# A nanobody against a Brucella ArsR/SmtB family transcription factor

The nanobody covered a mostly helical surface of this Brucella ArsR/SmtB family transcription factor, where polar and charged side chains surrounded a few hydrophobic ones. All structures and changes in binding described here were computed, and none was measured.

Target sequence: MKHYVPNRPIINELSQKLNALANPNRLSIIAHLNNGEMTVGTLADAVGLGQSALSQHLLKMKIIGLVQARKKGQLRFYSLTDELSNSLIGSAVVSELKRRHTIR

Starting nanobody: QVQLQESGGGLVQAGGSLRLSCAASAALSDDYIVGWYRQAPGKERAAAAAAFGGRPIFAADSVKGRFTISRDNAKNTVYLQMNSLKPEDTAVYYCAAFNLRDDDNFYWGQGTQVTVSS

Modelled complex:
Amino acid sequence: MKHYVPNRPIINELSQKLNALANPNRLSIIAHLNNGEMTVGTLADAVGLGQSALSQHLLKMKIIGLVQARKKGQLRFYSLTDELSNSLIGSAVVSELKRRHTIR
Amino acid sequence: QVQLQESGGGLVQAGGSLRLSCAASAALSDDYIVGWYRQAPGKERAAAAAAFGGRPIFAADSVKGRFTISRDNAKNTVYLQMNSLKPEDTAVYYCAAFNLRDDDNFYWGQGTQVTVSS
Repeated sequence: MKHYVPNRPIINELSQKLNALANPNRLSIIAHLNNGEMTVGTLADAVGLGQSALSQHLLKMKIIGLVQARKKGQLRFYSLTDELSNSLIGSAVVSELKRRHTIR
Repeated sequence: QVQLQESGGGLVQAGGSLRLSCAASAALSDDYIVGWYRQAPGKERAAAAAAFGGRPIFAADSVKGRFTISRDNAKNTVYLQMNSLKPEDTAVYYCAAFNLRDDDNFYWGQGTQVTVSS
């Protein structure tokens, strides 16, 4: 019989992704980006943050693989990564946010 | 508060190598992400590479395969090995740390200049 227990680095990395999702501003960012990519300025207005505060969240989220950025001319667009959408926990969070938006 | 101090910058010819060091004034808990960020003249600061618990977790496309991040927890030091350097790698390189438990700011170092001549 095989005993499977993840090593400490795996546990710690999962804990960090959960910590990233356990933040109201980052959940709001995810909810807005679930509707499509957005520029930093448009997203800051939508989330209700100053652009500096938003940019710090986006940088943290990009480094841990939740969002990705693309340039188009002078503009930078952010979107959710496939990694977030395809993970079990990430897809559950996105689905729950979407479900709560449509509750009647 | 944690203070970060970069070292190892300098002038190097294209194709050369440099190793940057980032020493932390106190032990960072295991939940800190430590990384290297760079700001070229006239450009905004951008992430180059980052590690969590000594494991690389991020590298910008422009540096993949050329820059390697590593961490020596016993010395509270993070390293950036930069190989095959190009003139476009010229920038001020900053060490920074953050965790995800709080809405707190990044802890930034003061920066070290890297100049790559053609």

Residues are numbered sequentially along each chain, not by an antibody scheme. One part of the target site ran from Asn12 to Arg26 and met all three binder CDR loops. The other, from Gln56 to Ile64, met CDR2, CDR3 and framework Tyr37. Binder Glu44 also formed a salt bridge with target Arg76.

Each candidate was compared with the template, the best design up to that point. Substitutions always refer to the binder.

## F58Y and F106V

Phe58 in CDR2 lay against target Lys62 and Ile63, and Phe106 in CDR3 against Leu59 and Lys60. The candidate was a far poorer predicted binder. Tyr58 kept only Ile63, while Val106 shifted to Gln56, adding a backbone hydrogen bond. Other binder residues gained packing on Leu59 and Ile63, but packing on Glu13 was lost, suggesting an unfavorable shift in pose.

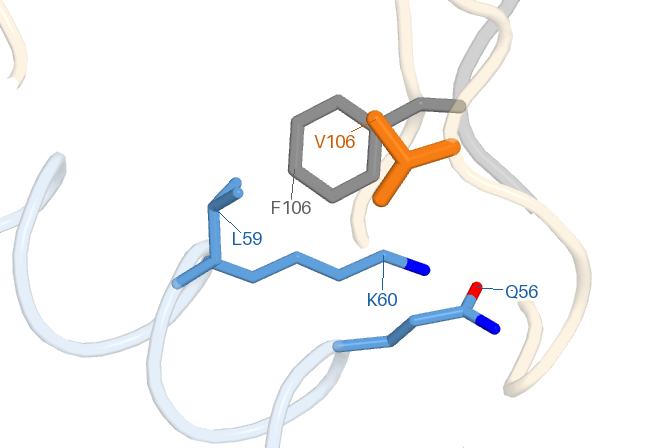
F106V beside target Gln56, Leu59 and Lys60, with the old side chain gray, the new one orange and the target blue. Throughout, dashed lines are the polar contacts of just the one model drawn; only those that persist from model to model count as bonds in the text.

## F98D and L100E

In CDR3, Phe98 packed against target Lys60 and Ile63. Leu100 touched Gln16, Asn19, Ala20, Lys60 and Ile64, and its backbone hydrogen-bonded to Arg26. The modelled interface deteriorated sharply, and no reliable pose emerged. Burying two carboxylates in place of hydrophobic groups probably cost more than the nearby positive charges could repay.

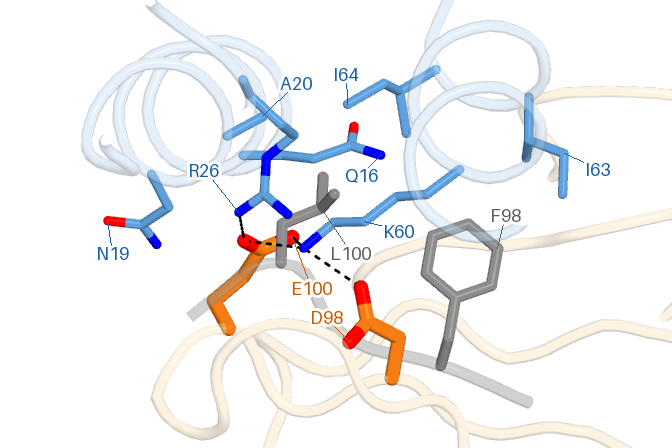
F98D and L100E with target Gln16, Ala20, Lys60, Ile63 and Ile64.

## I33A and F52R

Ile33 in CDR1 grazed target Ile63 and Ile64, while Phe52 in CDR2 rested on Asn12, Glu13 and Gln16. The pair was predicted to be severely damaging. The complex could not be modelled with confidence, leaving it unclear whether the smaller alanine or the long, charged arginine was responsible.

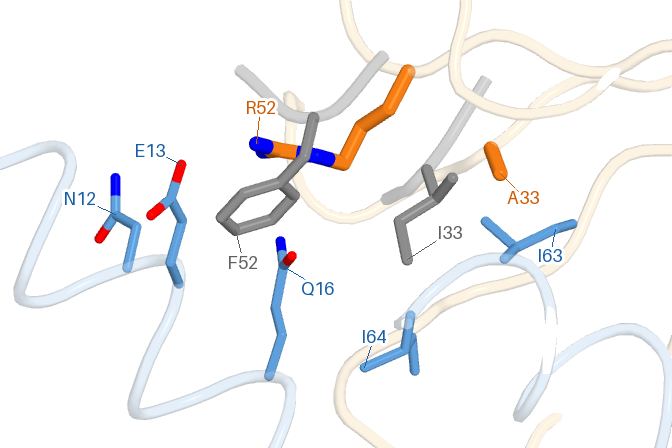
I33A and F52R near target Asn12, Glu13, Gln16, Ile63 and Ile64.

## D31H and F106Y

Asp31 in CDR1 made a backbone hydrogen bond to target Gln16, and Phe106 covered Leu59 and Lys60. This candidate was far inferior by the score and had no dependable pose. A backbone bond can survive a side-chain change, and tyrosine adds only a hydroxyl, so the original contacts did not explain so large a loss.

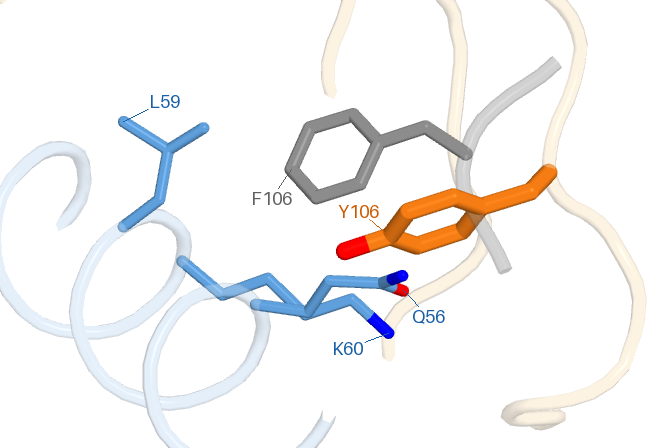
F106Y, laid onto the template's pose, beside target Gln56, Leu59 and Lys60.

## N99Y and L100D

Asn99 in CDR3 only brushed target Lys60, whereas Leu100 spanned both parts of the site. The substitutions were expected to reduce affinity greatly, and the binder's placement became uncertain. An acid again seemed a poor fit beside target Ala20 and Ile64, although the bulky tyrosine may also have disturbed the loop.

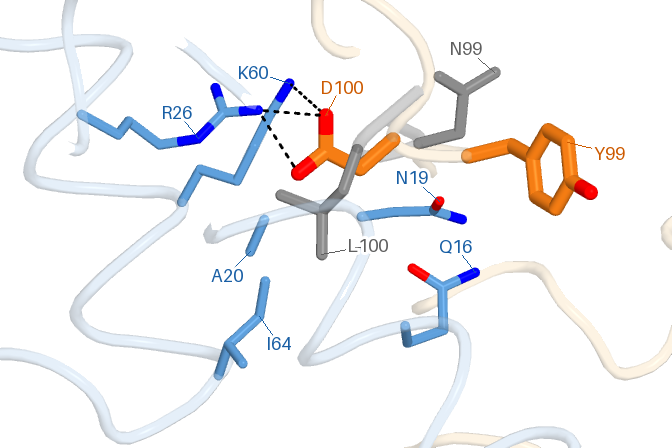
N99Y and L100D with target Gln16, Ala20, Arg26, Lys60 and Ile64.

## N105Q and F106V

Asn105 in CDR3 lightly touched target Gln56, next to Phe106 on Leu59 and Lys60. The result was a much poorer predicted binder, with no trustworthy pose. Glutamine is a modest change from asparagine, so suspicion fell on valine, which lacks the ring's reach.

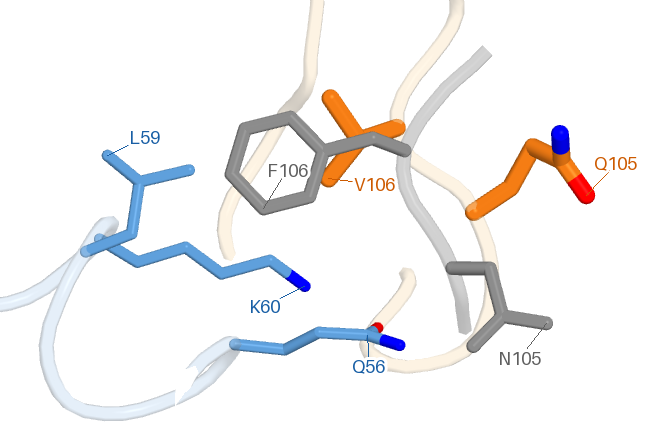
N105Q and F106V near target Gln56, Leu59 and Lys60.

## N105Y and F106V

The same positions changed here: Asn105 beside target Gln56, and Phe106 over Leu59 and Lys60. The modelled interface deteriorated badly. Tyr105 just reached Lys60, and Val106 held no consistent contact. Despite a few new contacts elsewhere, the Glu44 salt bridge to target Arg76 and the Leu100 backbone bond to Arg26 disappeared. Valine had now accompanied large losses with three different partners, which implicated it without isolating it.

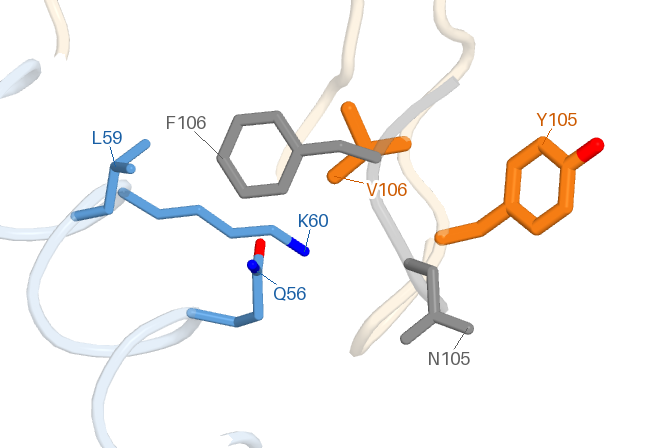
N105Y and F106V against target Gln56, Leu59 and Lys60.

## D103E and F106D

Asp103 in CDR3 hydrogen-bonded to target Asn23, and Phe106 packed on Leu59 and Lys60. The pair was predicted to be tolerated, about level with the template, and was not carried forward. Glu103 formed a salt bridge with target Arg26, and Asp106 formed one with Lys60. These charge pairs plausibly made up for the lost ring packing and hydrogen bond.

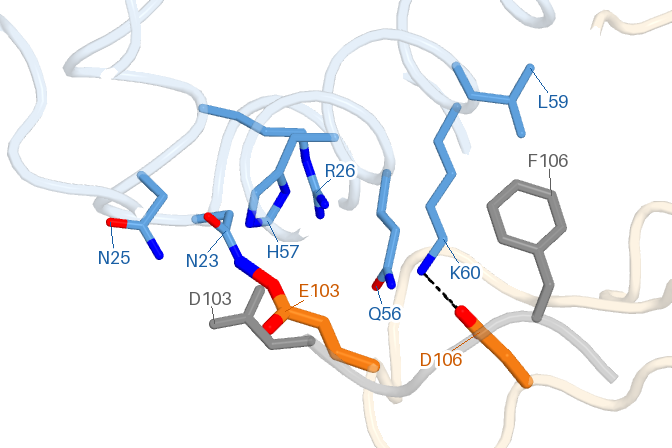
D103E and F106D among target Asn23, Arg26, Leu59 and Lys60.

## D31Y and F106W

Asp31 bonded through its backbone to target Gln16, and Phe106 sat on Leu59 and Lys60. By the score, this candidate was greatly inferior, and its pose was unresolved. Tryptophan may have been too large for the space, though the change in CDR1 could not be excluded.

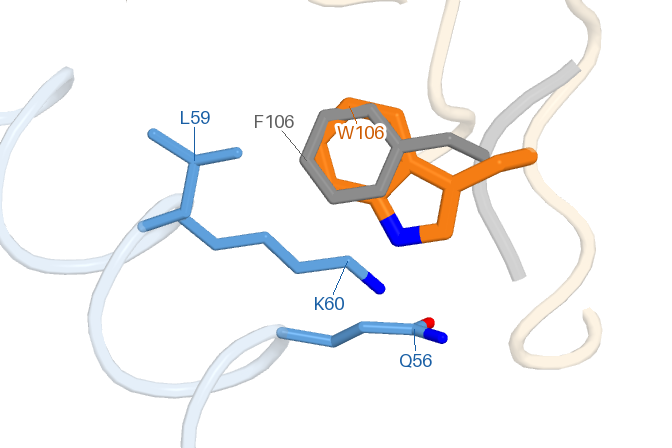
F106W, superimposed on the template's pose, with target Gln56, Leu59 and Lys60.

## N99T and N105G

Both CDR3 asparagines made only marginal contact, Asn99 with target Lys60 and Asn105 with Gln56. The substitutions were predicted to be advantageous, and this candidate became the template. Thr99 gained a backbone hydrogen bond to Lys60, while Gly105 skimmed Gln56 and Lys60. Binder Arg55 stopped packing on Glu13 but kept its salt bridge. Branched threonine and flexible glycine may have helped the loop settle around Lys60, though their contributions could not be separated.

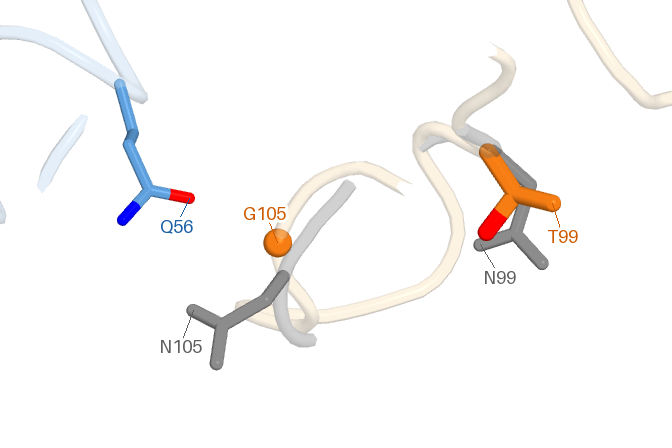
N99T and N105G shown with target Gln56.

## D31Y and F52H

Asp31 held its backbone bond to target Gln16, and Phe52 lay across Asn12, Glu13 and Gln16. Predicted affinity was essentially unchanged, so the template stayed. Tyr31 preserved the backbone bond. His52 packed on Asn12 and Gln16 and added a hydrogen bond to Gln16, suggesting that this polar patch did not need a hydrophobic partner. The tolerance of Tyr31 also pointed to Trp106 as the likelier cause of their earlier joint loss.

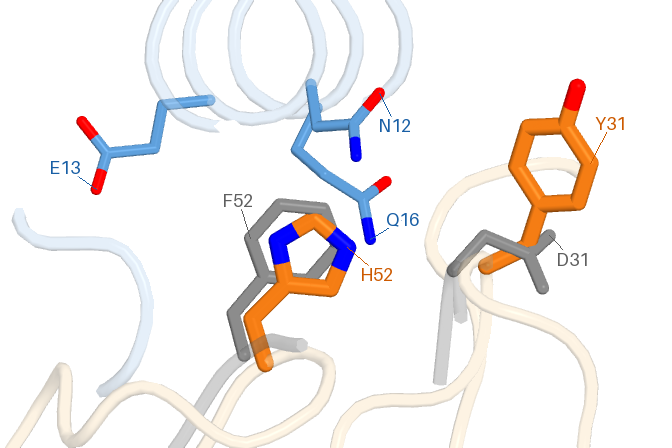
D31Y and F52H near target Asn12, Glu13 and Gln16.

## R55Y and F98Y

Arg55 in CDR2 formed a salt bridge with target Glu13, and Phe98 packed on Lys60 and Ile63. The changes were expected to reduce affinity substantially. Tyr55 gave up the salt bridge and lay against Pro9. Tyr98 still packed on Lys60 and hydrogen-bonded to its backbone, but left Ile63. The Asp31 bond to target Gln16 and Phe58 packing on Lys62 also went. One new hydrogen bond apparently could not offset these losses.

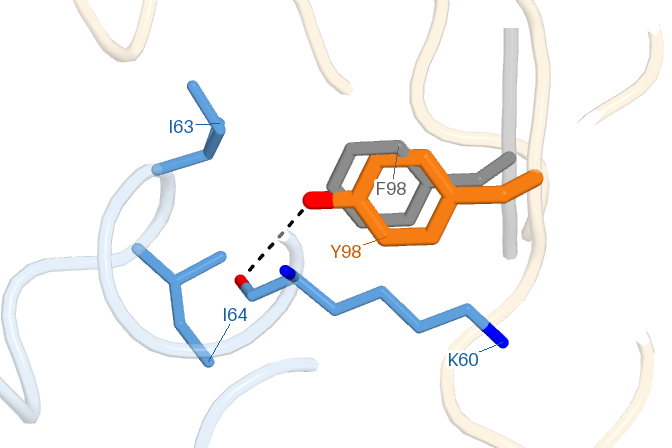
F98Y beside target Lys60, Ile63 and Ile64.

## F98N and D103F

Phe98 covered target Lys60 and Ile63, while Asp103 hydrogen-bonded to Asn23. The candidate was a far poorer predicted binder, with no convincing docked arrangement. Both substitutions plausibly mismatched their surroundings, putting an amide against a hydrophobic surface and a nonpolar ring at a polar one.

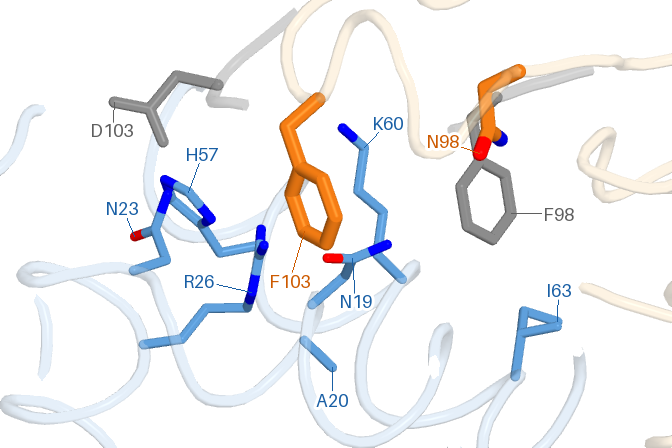
F98N and D103F, laid onto the template's pose, with target Asn23, Arg26, Lys60 and Ile63.

## I33R and F98L

Ile33 lightly touched target Gln16, Ile63 and Ile64, and Phe98 packed on Lys60 and Ile63. This pair was predicted to be highly damaging, and the pose was unreliable. Leucine may have filled the ring's space poorly, but a charged arginine beside two isoleucines was an equally plausible cause.

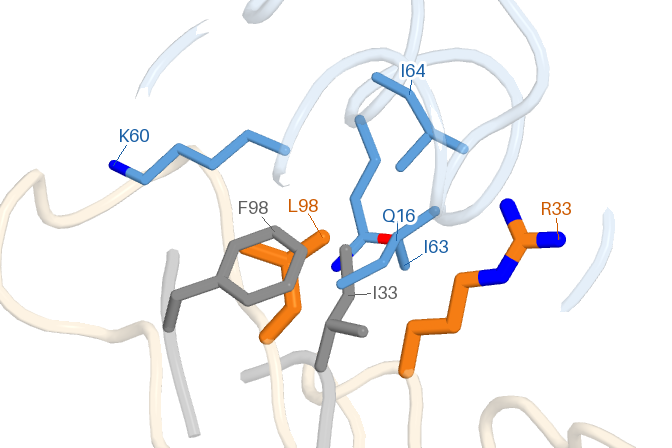
I33R and F98L near target Gln16, Lys60, Ile63 and Ile64.

## F52N and F58Y

In CDR2, Phe52 rested on target Asn12, Glu13 and Gln16, and Phe58 on Lys62 and Ile63. The modelled interface improved, and this candidate became the template. Asn52 packed against Gln16 and hydrogen-bonded to it, while Tyr58 kept both original contacts. A compact amide probably suited this polar patch, but histidine had also bonded to Gln16 without a net gain, and the tyrosine may have contributed. Its presence here also suggested that Val106 had driven their earlier joint loss.

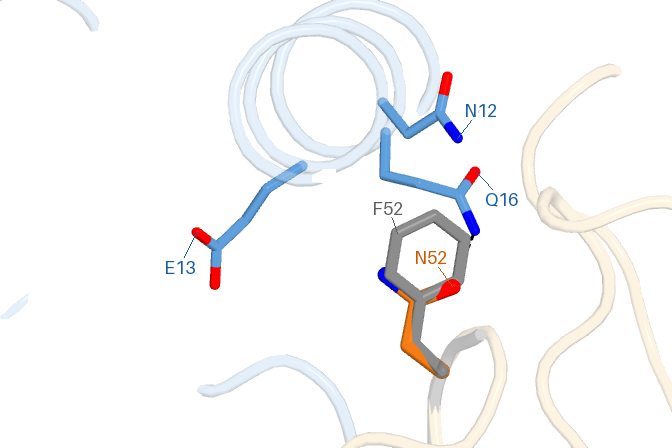
F52N beside target Asn12, Glu13 and Gln16.

## L100E and R101N

Leu100 packed on target Gln16, Asn19, Ala20, Lys60 and Ile64, with its backbone bonded to Arg26. Its CDR3 neighbor Arg101 grazed Asn19. The candidate was much inferior by the score, and the template was kept. Glu100 touched only Asn19, to which it hydrogen-bonded, and Asn101 made no stable contact. The Thr99 backbone bond to target Lys60 vanished too. Losing leucine's broad hydrophobic packing was the likely cause, consistent with the other acids tried there.

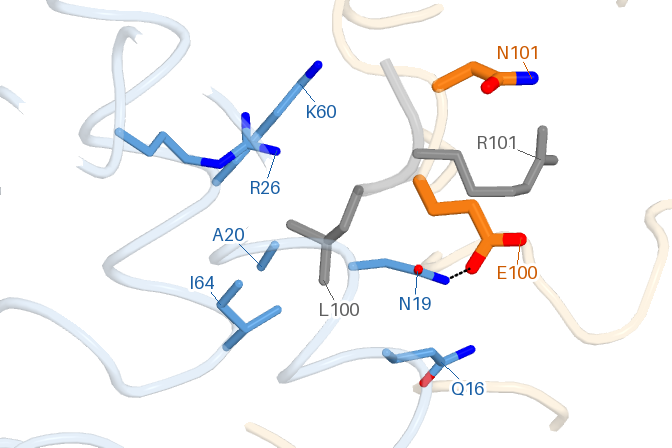
L100E and R101N with target Gln16, Asn19, Ala20, Arg26, Lys60 and Ile64.

## The resulting design

The best design carried F52N, F58Y, N99T and N105G. It was a far better predicted binder than the starting nanobody, and its interface was modelled with confidence.

Final nanobody: QVQLQESGGGLVQAGGSLRLSCAASAALSDDYIVGWYRQAPGKERAAAAAANGGRPIYAADSVKGRFTISRDNAKNTVYLQMNSLKPEDTAVYYCAAFTLRDDDGFYWGQGTQVTVSS

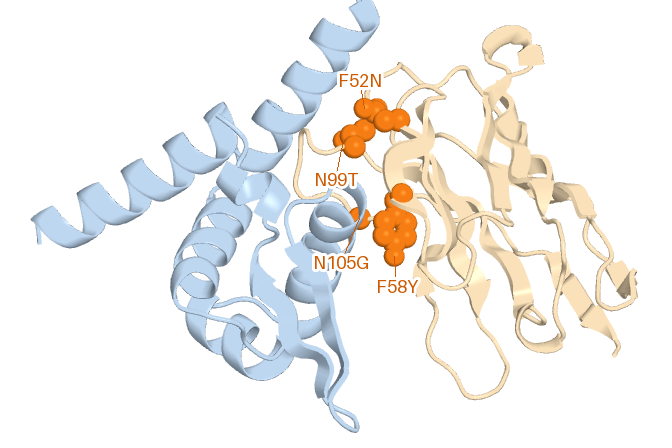
The whole final complex, with the target pale blue, the binder pale orange and the side chains that differ from the start as orange spheres.

## What this target wants from a binder

The predictions favored a hydrophobic center, with binder Leu100 spanning target Ala20 and Ile64, Phe98 on Lys60 and Ile63, and aromatic residues at 37 and 58 covering Leu59, Lys62 and Ile63. Target Lys60 was a hub, also receiving backbone hydrogen bonds from binder Thr99 and Asp104. Position 106 favored phenylalanine, though aspartate paired with Lys60 was tolerated alongside Glu103.

Around that center, the predictions favored polar partners: binder Asn52 and the backbone of residue 31 for target Gln16, Asp30 for Asn12, Arg55 for Glu13, Asp103 for Asn23 and Glu44 for Arg76. Within CDR3, they preferred the small Thr99 and Gly105 together.

They disfavored acids at binder position 100, valine or larger rings at 106, and every tested replacement of Phe98 or Ile33. Because substitutions always came in pairs, these preferences rest on recurring patterns and remain inferences for any single residue.